The target was a PIN domain nuclease from Spirochaetota.

Target sequence: MNLILDTHIILWWMDDSDLLPKRYHRAISDINNICFVSAASIWEISIKSSIGKLDIPDNYMEVLFDQNFKELPISWQHTDRVRSLPMYHKDPFDRLLIVQAIVENLTLLSVDKIISEYNVDILAV

Starting binder: MSPLKEAAIRIFRGIVRPYRSMKFARILQRVRRAGTDEEVRRLIREFEAVAEEYDDKEEIRRALREL

The two are predicted to dock like this:
């Protein structure tokens, strides 16, 4: 599978958090799956860290690289397509992740029930 | 950087990538920060202990014997 992780899933993975569903932990750990981390999630993490709302190790990007996570850049196709996305979800980072999953044909890992309102491929927990 | 530390980083990274394990990744990060070969040897033993949790632990052990 080609997976994209939402920001909460990335953080729960990094923390070995029990909040990460076991099926998601297995899917991320599976060598046959390609796991993408969006620049949108890195941007969200950077904002929250800079305003003191998130404590993350300085070297977390190196950890993601060592674990063979793939960067997913943001393109004009992604950012423009957001204007056509129905307004069920209002968080601009999550809206961009949903669009990227649709445009790039990725399976989204998220526990946010609002995201199920979209016609996006979501890995069942 | 010492030859032991350089070899440990190379071998550990080769294991961390296919397994995508935070337990392995945390030990690798500690090796990158280690200041002495004694610290590196302790971290190799910790890495071996984590490997016991995996079905293909013999492959991991074989790679670690190069250290």
């Amino acid at each position: 599978m080609n997976l994209i992780l939402d920001t909460h899933i990335i953080l729960w993975w990094m923390d070995d958090s029990d909040l990460l569903p076991k099926r998601y932990h297995r899917a991320i750990s599976d060598i046959n799956n390609i796991c993408f981390v969006s620049a949108a999630s890195i941007w969200e993490i950077s904002i929250k860290s800079s305003i003191g709302k998130l404590d993350i190790p300085d070297n977390y990007m190196e950890v993601l690289f060592d674990q063979n996570f793939k960067e997913l850049p943001i393109s004009w196709q992604h950012t423009d397509r957001v204007r056509s996305l129905p307004m069920y979800h209002k968080d601009p980072f999550d809206r961009l992740l949903i669009v990227q999953a649709i445009v790039e044909n990725l399976t989204l890992l998220s526990v946010d029930k609002i995201i199920s309102e979209y016609n996006v491929d979501i890995l069942a927990v | 950087m010492s030859p032991l530390k350089e070899a440990a980083i190379r071998i550990f990274r080769g294991i961390v990538r296919p397994y995508r394990s935070m337990k392995f990744a945390r030990i690798l990060q500690r090796v990158r920060r280690a200041g002495t070969d004694e610290e590196v040897r302790r971290l190799i033993r910790e890495f071996e202990a984590v490997a016991e949790e995996y079905d293909d632990k013999e492959e991991i052990r074989r790679a670690l014997r190069e250290l």

All structures and binding outcomes here were predicted from modelled complexes, not measured.

The first candidate was V16F/R32N. Binder Val16 had rested against target Asp66 and Gln67, while Arg32 formed salt bridges to target Glu62 and Asp66. In a word, the prediction was worse. No reliable binding pose emerged; losing the charge pairs or crowding position 16 could have been responsible.

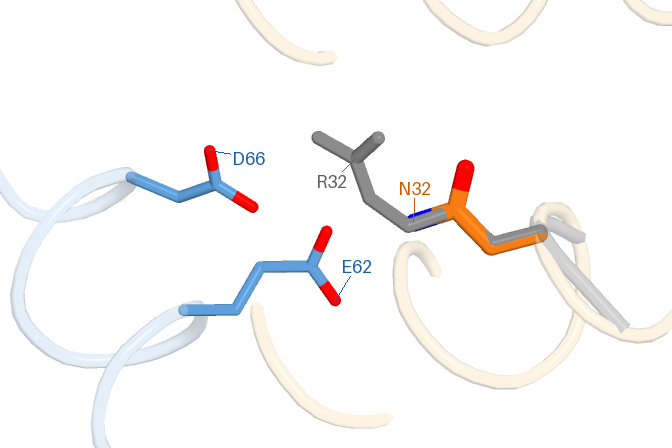
R32N overlaid on the earlier pose near target Glu62 and Asp66, with the old side chain gray, the new one orange and target residues blue. Here and below, any dashes link polar atoms that lie close in one sampled model; only those that persist from model to model count as bonds in the text.

Y19N/Q29R changed a tyrosine that grazed target Ser29 and a glutamine hydrogen-bonded to target Asn59 and Asp66. Following these mutations, the target was predicted to be bound less well than by the starting design, still the incumbent. The new contacts were uncertain, but arginine may have been too long for the glutamine's site.

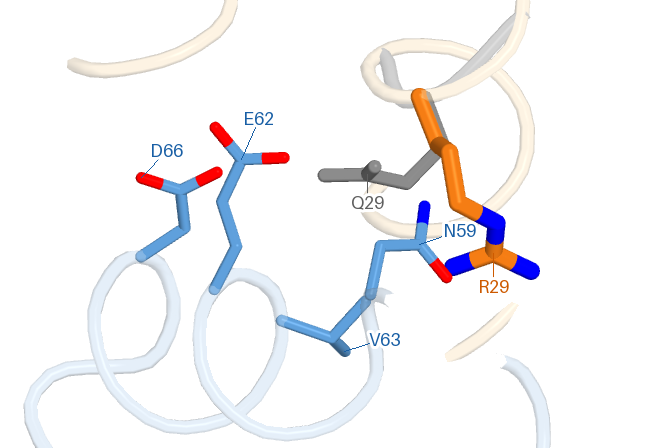
Q29R overlaid on the earlier pose near target Asn59, Val63 and Asp66.

Next came R20G/M22F. Binder Arg20 had hydrogen-bonded to the target backbone at Ile28, Asp30 and Asn33, and Met22 had nestled against target Trp13, Met14 and Val63. This variant was modelled to engage the target less strongly than the incumbent. It could not be placed reliably, plausibly because glycine has no side chain to make those bonds.

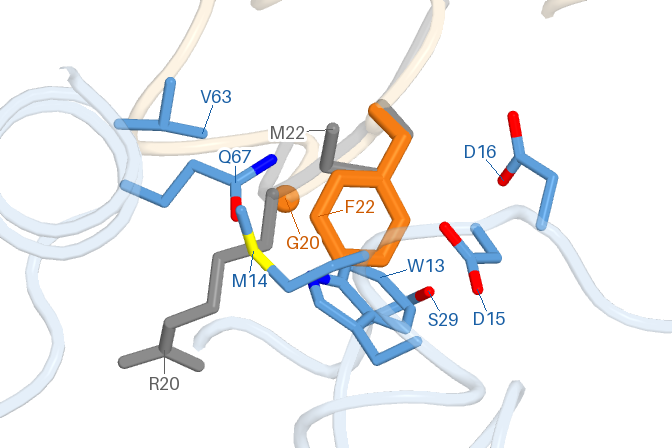
R20G/M22F overlaid on the earlier pose near target Trp13, Met14 and Val63.

Y19V/A25W altered the loop tyrosine beside target Ser29 and an alanine in the binder's second helix that touched target Gln67. Per the model, the pair probably boosted affinity greatly, and it became the incumbent. Trp25 lay against target Val63 as well as Gln67, while Val19 only skimmed the surface. Elsewhere, binder Tyr54 gained contact with target His25 and Ser29, and binder Arg13 and Leu28 let go of target Asp66. Burial of the large indole ring was a plausible source of the gain, though neither mutation was tested alone.

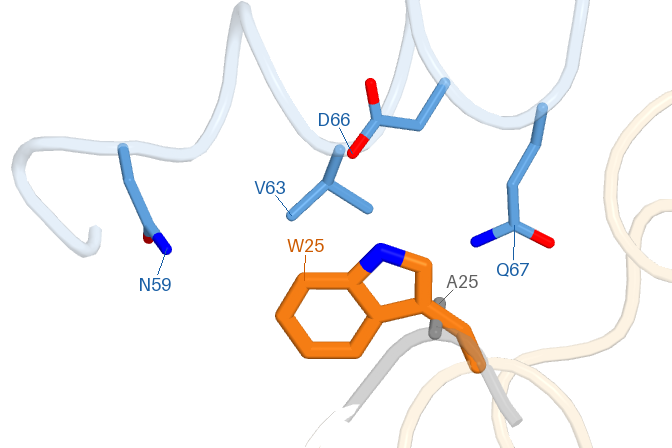
A25W with target Val63, Asp66 and Gln67.

On this new background, R20G/K23G removed the arginine that bonded to the target backbone and a lysine that scarcely reached target Asp16. With both glycines introduced, predicted affinity fell sharply. No dependable pose was found. Besides deleting the arginine's bonds, the glycines may have loosened the binder's loop and second helix.

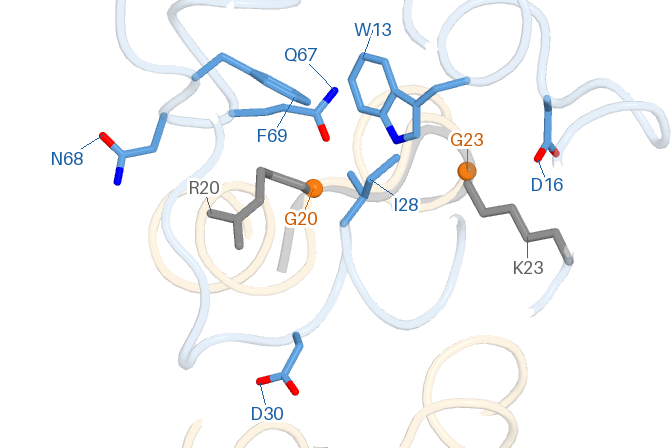
R20G/K23G overlaid on the earlier pose near target Asp16, Ile28 and Asp30.

R20G/M22R combined the same arginine removal with a change to the methionine beside target Trp13, Met14 and Val63. The short verdict from the model was far worse. The complex was unresolved, but a charge on that nonpolar patch would likely have added to the cost of losing Arg20.

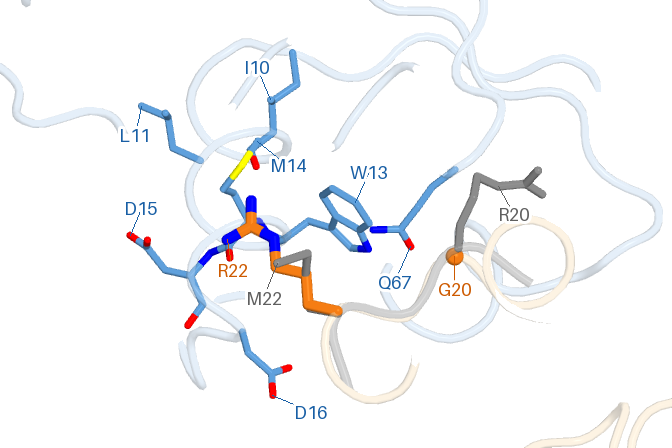
R20G/M22R overlaid on the earlier pose near target Trp13, Met14 and Gln67.

M22L/W25K replaced two binder residues that shared target Val63, the tryptophan also covering target Gln67. Afterwards, the target was expected to be held far more weakly than by the incumbent. No clear pose emerged. Lysine probably could not replace the broad ring, and branched leucine may have fitted less easily than flexible methionine.

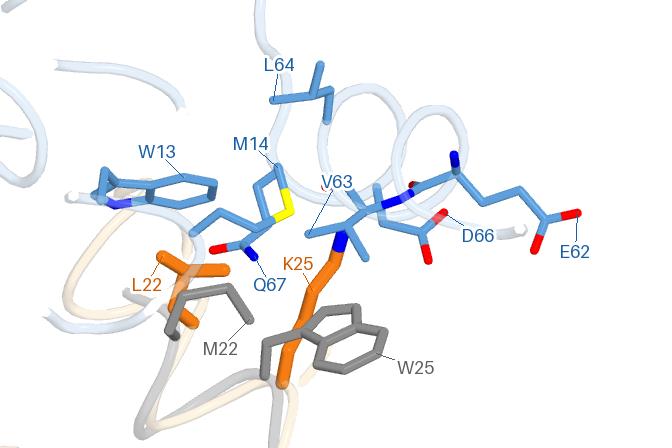
M22L/W25K overlaid on the earlier pose near target Trp13, Val63 and Gln67.

W25T/R26K exchanged that tryptophan again, along with binder Arg26, which formed a salt bridge to target Asp16. The variant was computed to engage the target much less strongly, and its contacts were uncertain. Since lysine kept the charge, the lost ring was the likelier cause, although the shorter reach at position 26 could also have mattered.

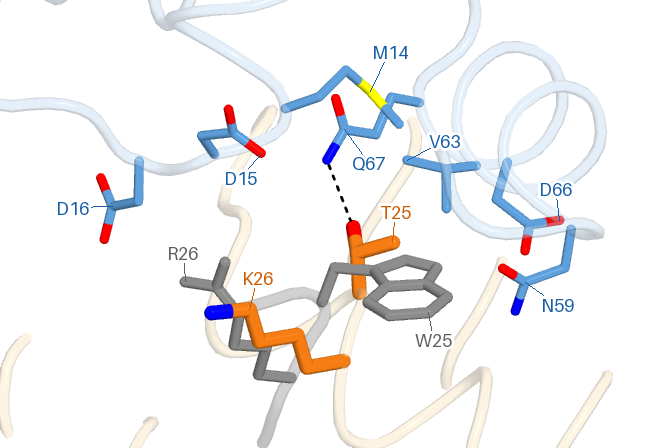
W25T/R26K with target Asp16, Val63 and Gln67.

V16I/R17E lay in the binder's first helix, where Val16 touched target Gln67 and Arg17 hydrogen-bonded to target Asn68 and the Phe65 backbone. According to the model, it probably lowered affinity substantially. Ile16 made no lasting contact, Glu17 merely brushed target Ile31, and binder Arg20 rearranged its hydrogen bonds. Reversing a charge near an acidic stretch of the target may have unsettled this region.

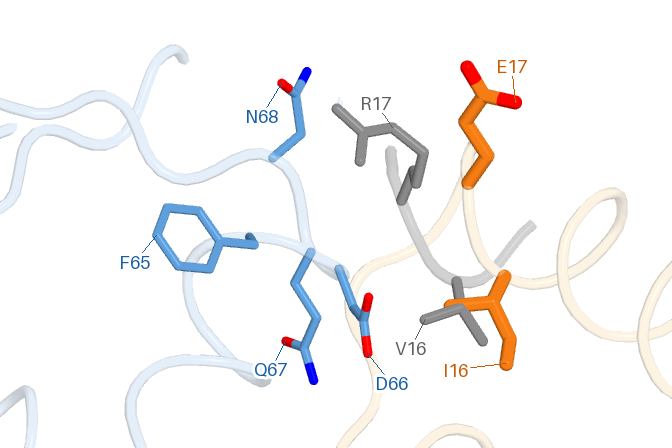
V16I/R17E with target Phe65, Asp66, Gln67 and Asn68.

V19I/W25F enlarged the valine that skimmed target residues Ile28 to Ile31 and shrank the ring on target Val63 and Gln67. With these in place, computed affinity dropped steeply, leaving no trustworthy pose. An aromatic ring alone may not have sufficed at position 25, or isoleucine may have crowded the loop.

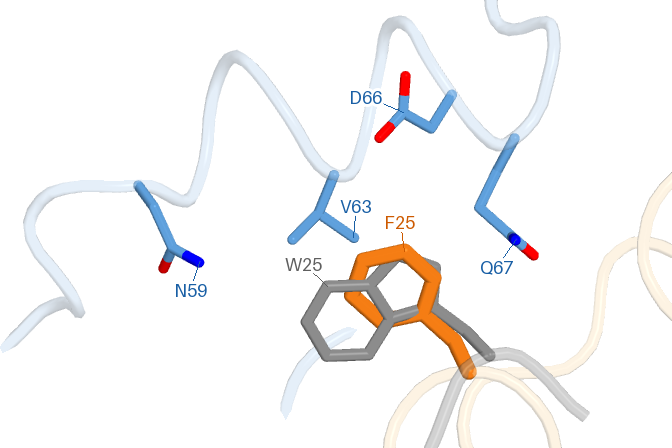
W25F with target Val63, Asp66 and Gln67.

In R20D/Y54F, the original arginine had lain against target Ile28, Cys35, Gln67 and Phe69, and the tyrosine against target His25 and Ser29. Put briefly, the forecast was far worse. The binder's placement was uncertain, but aspartate cannot donate hydrogen bonds to backbone carbonyls as arginine does, making it a stronger suspect than the missing tyrosine hydroxyl.

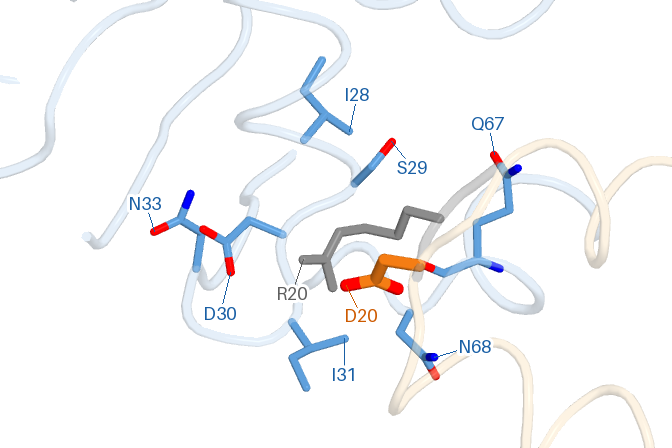
R20D with target Ile28, Asp30 and Asn33.

M22R/E59A changed the methionine on the target's nonpolar patch and a glutamate in the binder's fourth helix that leaned on target Ile31. Following the pair, the target was predicted to be bound much less well. No pose was convincing. Both candidates carrying Arg22 had now fared badly, consistent with a penalty for burying charge, though each had a second mutation.

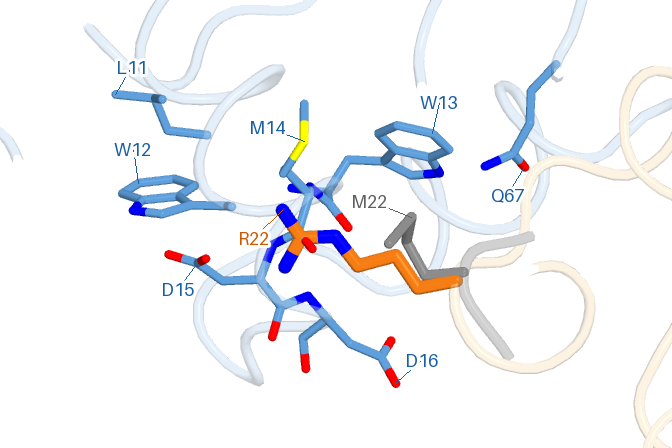
M22R overlaid on the earlier pose near target Trp13 and Met14.

R17T/R26M replaced the binder arginines that reached target Asn68 and Asp16, respectively. In the model, this variant engaged the target far less strongly than the incumbent. Its contacts could not be assigned, but threonine was probably too short to stand in for arginine, and methionine could form no salt bridge.

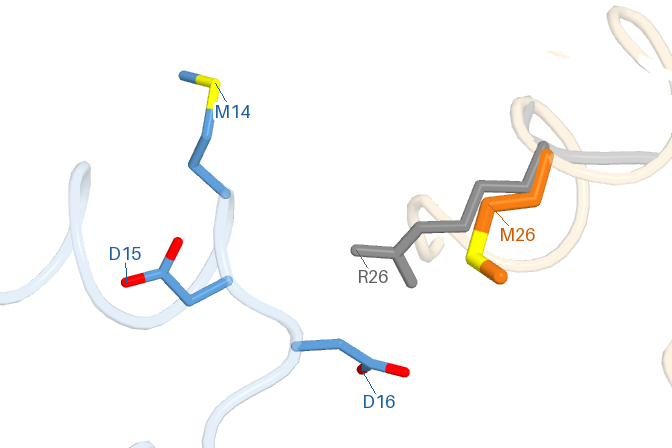
R26M overlaid on the earlier pose near target Met14, Asp15 and Asp16.

P18R/R20T substituted a proline resting on target Ile31 and the arginine bonded to the target backbone. The calculation indicated a probable large loss of affinity and gave no reliable pose. An arginine two positions away apparently could not take over from Arg20, suggesting that placement mattered beyond charge alone.

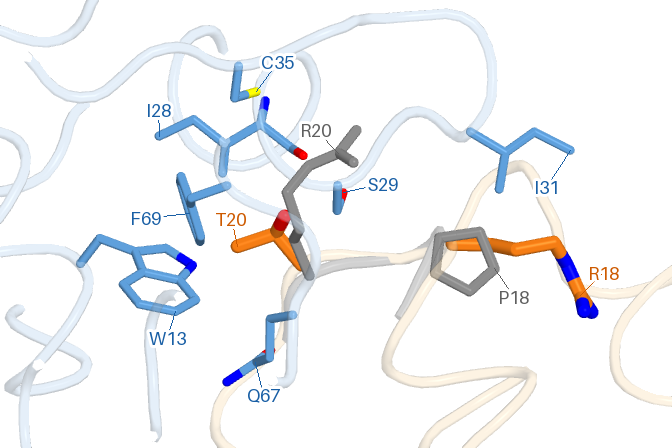
P18R/R20T overlaid on the earlier pose near target Ile28, Ile31 and Phe69.

R17N/D55N altered the arginine bonded to target Asn68 and a loop aspartate paired with the target's own Arg26. With the two asparagines introduced, predicted affinity fell a long way. The geometry was unclear, but shortening one side chain and neutralizing the other may have weakened two separate attachments.

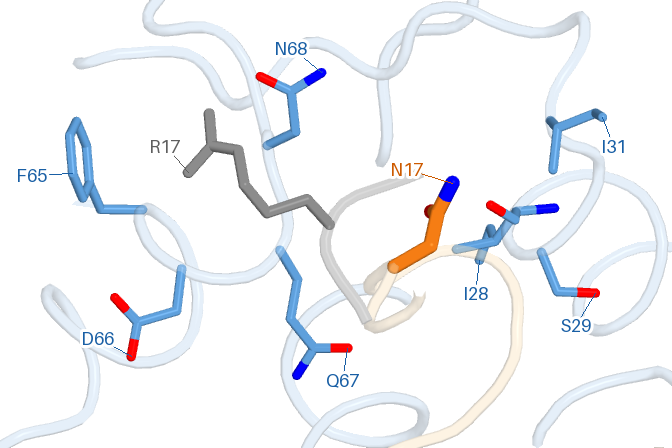
R17N overlaid on the earlier pose near target Phe65 and Asn68.

V19I/S21K flanked binder Arg20, where Val19 lightly touched the target and the Ser21 backbone hydrogen-bonded to target Gln67. Summed up, the predicted result was much worse, with no settled pose. Lysine could in principle have kept a backbone bond, so the old contacts did not explain the loss; the loop may have had little room for larger residues.

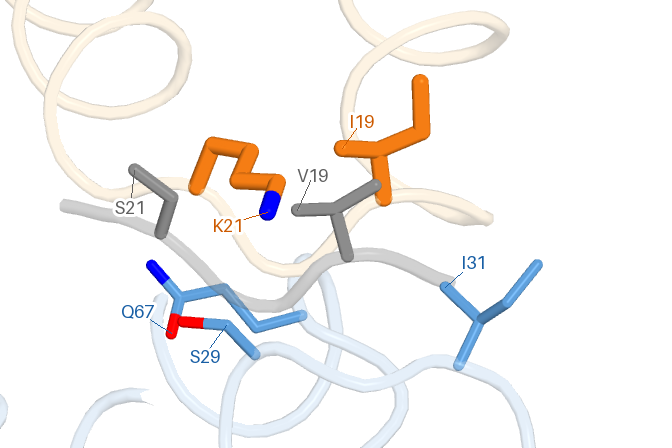
V19I/S21K with target Ser29, Ile31 and Gln67.

P18K/D56S changed two binder residues that lay against target Ile31. Asp56 had also bonded to that residue's backbone and sat near the like-charged target Asp30. Following these mutations, the target was predicted to be bound better, and this candidate became the incumbent. Lys18 only grazed target Ser29, Asp30 and Ile31, and Ser56 just reached Ile31. Binder Val19 settled onto target Ser29, while binder Arg17 and Arg20 lost their bonds to target Phe65 and Trp13, respectively. With little new packing, a better charge match around target Asp30 seemed the likeliest explanation, and either mutation could have contributed.

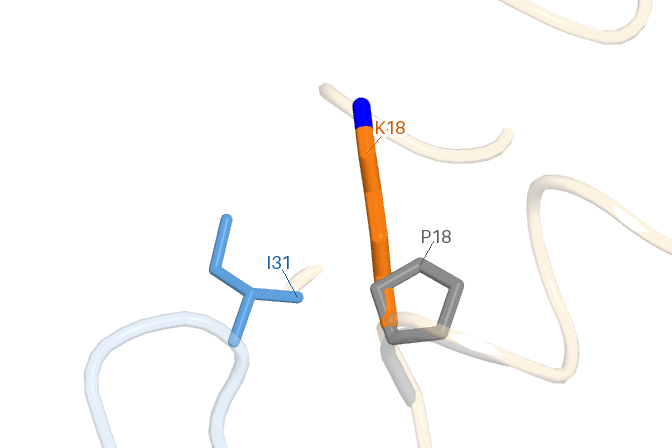
P18K with target Ile31.

Built on that design, R17K/Y54R replaced the arginine still bonded to target Asn68 and the tyrosine on target His25 and Ser29. The variant was predicted to engage the target far less strongly. Both new side chains made only glancing contacts, and binder Asp55 lost its salt bridge to target Arg26. Positive charge alone may have been insufficient at position 17, or the tyrosine may have been needed to seat its loop.

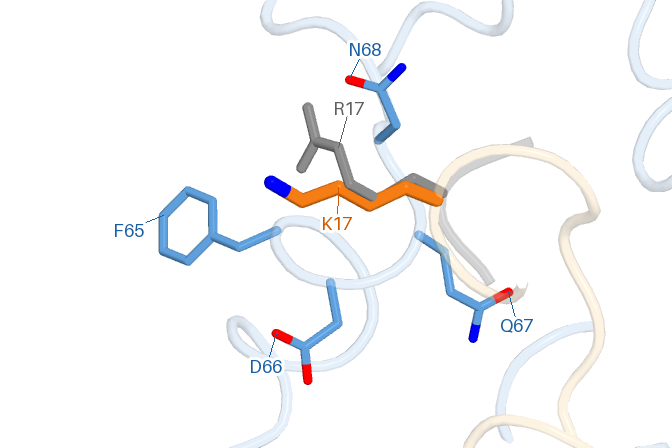
R17K with target Asp66, Gln67 and Asn68.

V16S/K18D exchanged the valine on target Gln67 and the lysine near target Asp30. With this pair introduced, modelled affinity fell markedly, although Ser16 hydrogen-bonded to Gln67 and Asp18 grazed the same residues as the lysine had. Repulsion from target Asp30 would fit the earlier charge argument, but losing the valine's nonpolar contact could also have been costly.

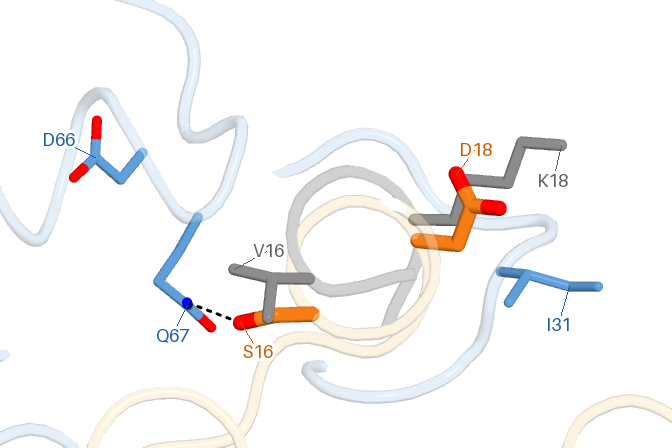
V16S/K18D with target Ile31, Asp66 and Gln67.

The best design overall carried P18K/Y19V/A25W/D56S and was predicted to bind far better than the starting binder.

Final sequence: MSPLKEAAIRIFRGIVRKVRSMKFWRILQRVRRAGTDEEVRRLIREFEAVAEEYDSKEEIRRALREL

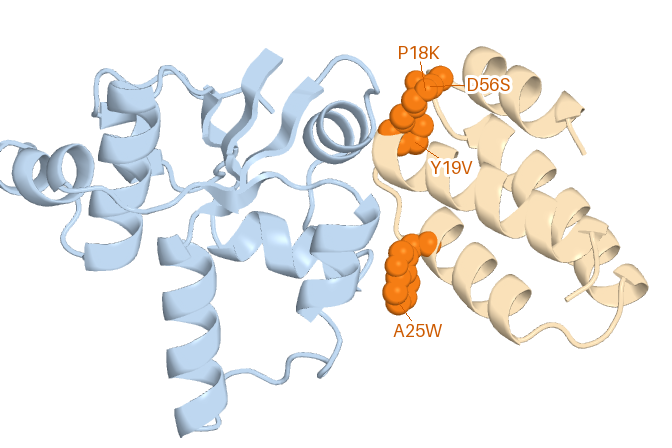
The final complex, with the target pale blue, the binder pale orange and side chains that differ from the start shown as orange spheres.

Because mutations always came in pairs, preferences at single positions remained inferences. The predictions favored a binder centered on Arg20, which bonded to the target backbone at Ile28, Asp30 and Asn33. Beside it, they favored flexible, nonpolar Met22 against target Trp13, Met14 and Val63, and broad Trp25 across target Val63, Asp66 and Gln67, with a hydrogen bond to Asp66 in the final model. Binder arginines at 17, 26 and 32 met target Asn68, Asp16 and Asp66, respectively, and compact residues suited binder positions 16, 19 and 21. Binder Tyr54, Asp55 and Glu59 extended the interface over target His25, Arg26, Ser29 and Ile31.

The predictions disfavored candidates that replaced Arg17 or Arg20, put a charge at position 22, shrank Trp25, or placed an acidic side chain at binder position 18 or 56, near target Asp30.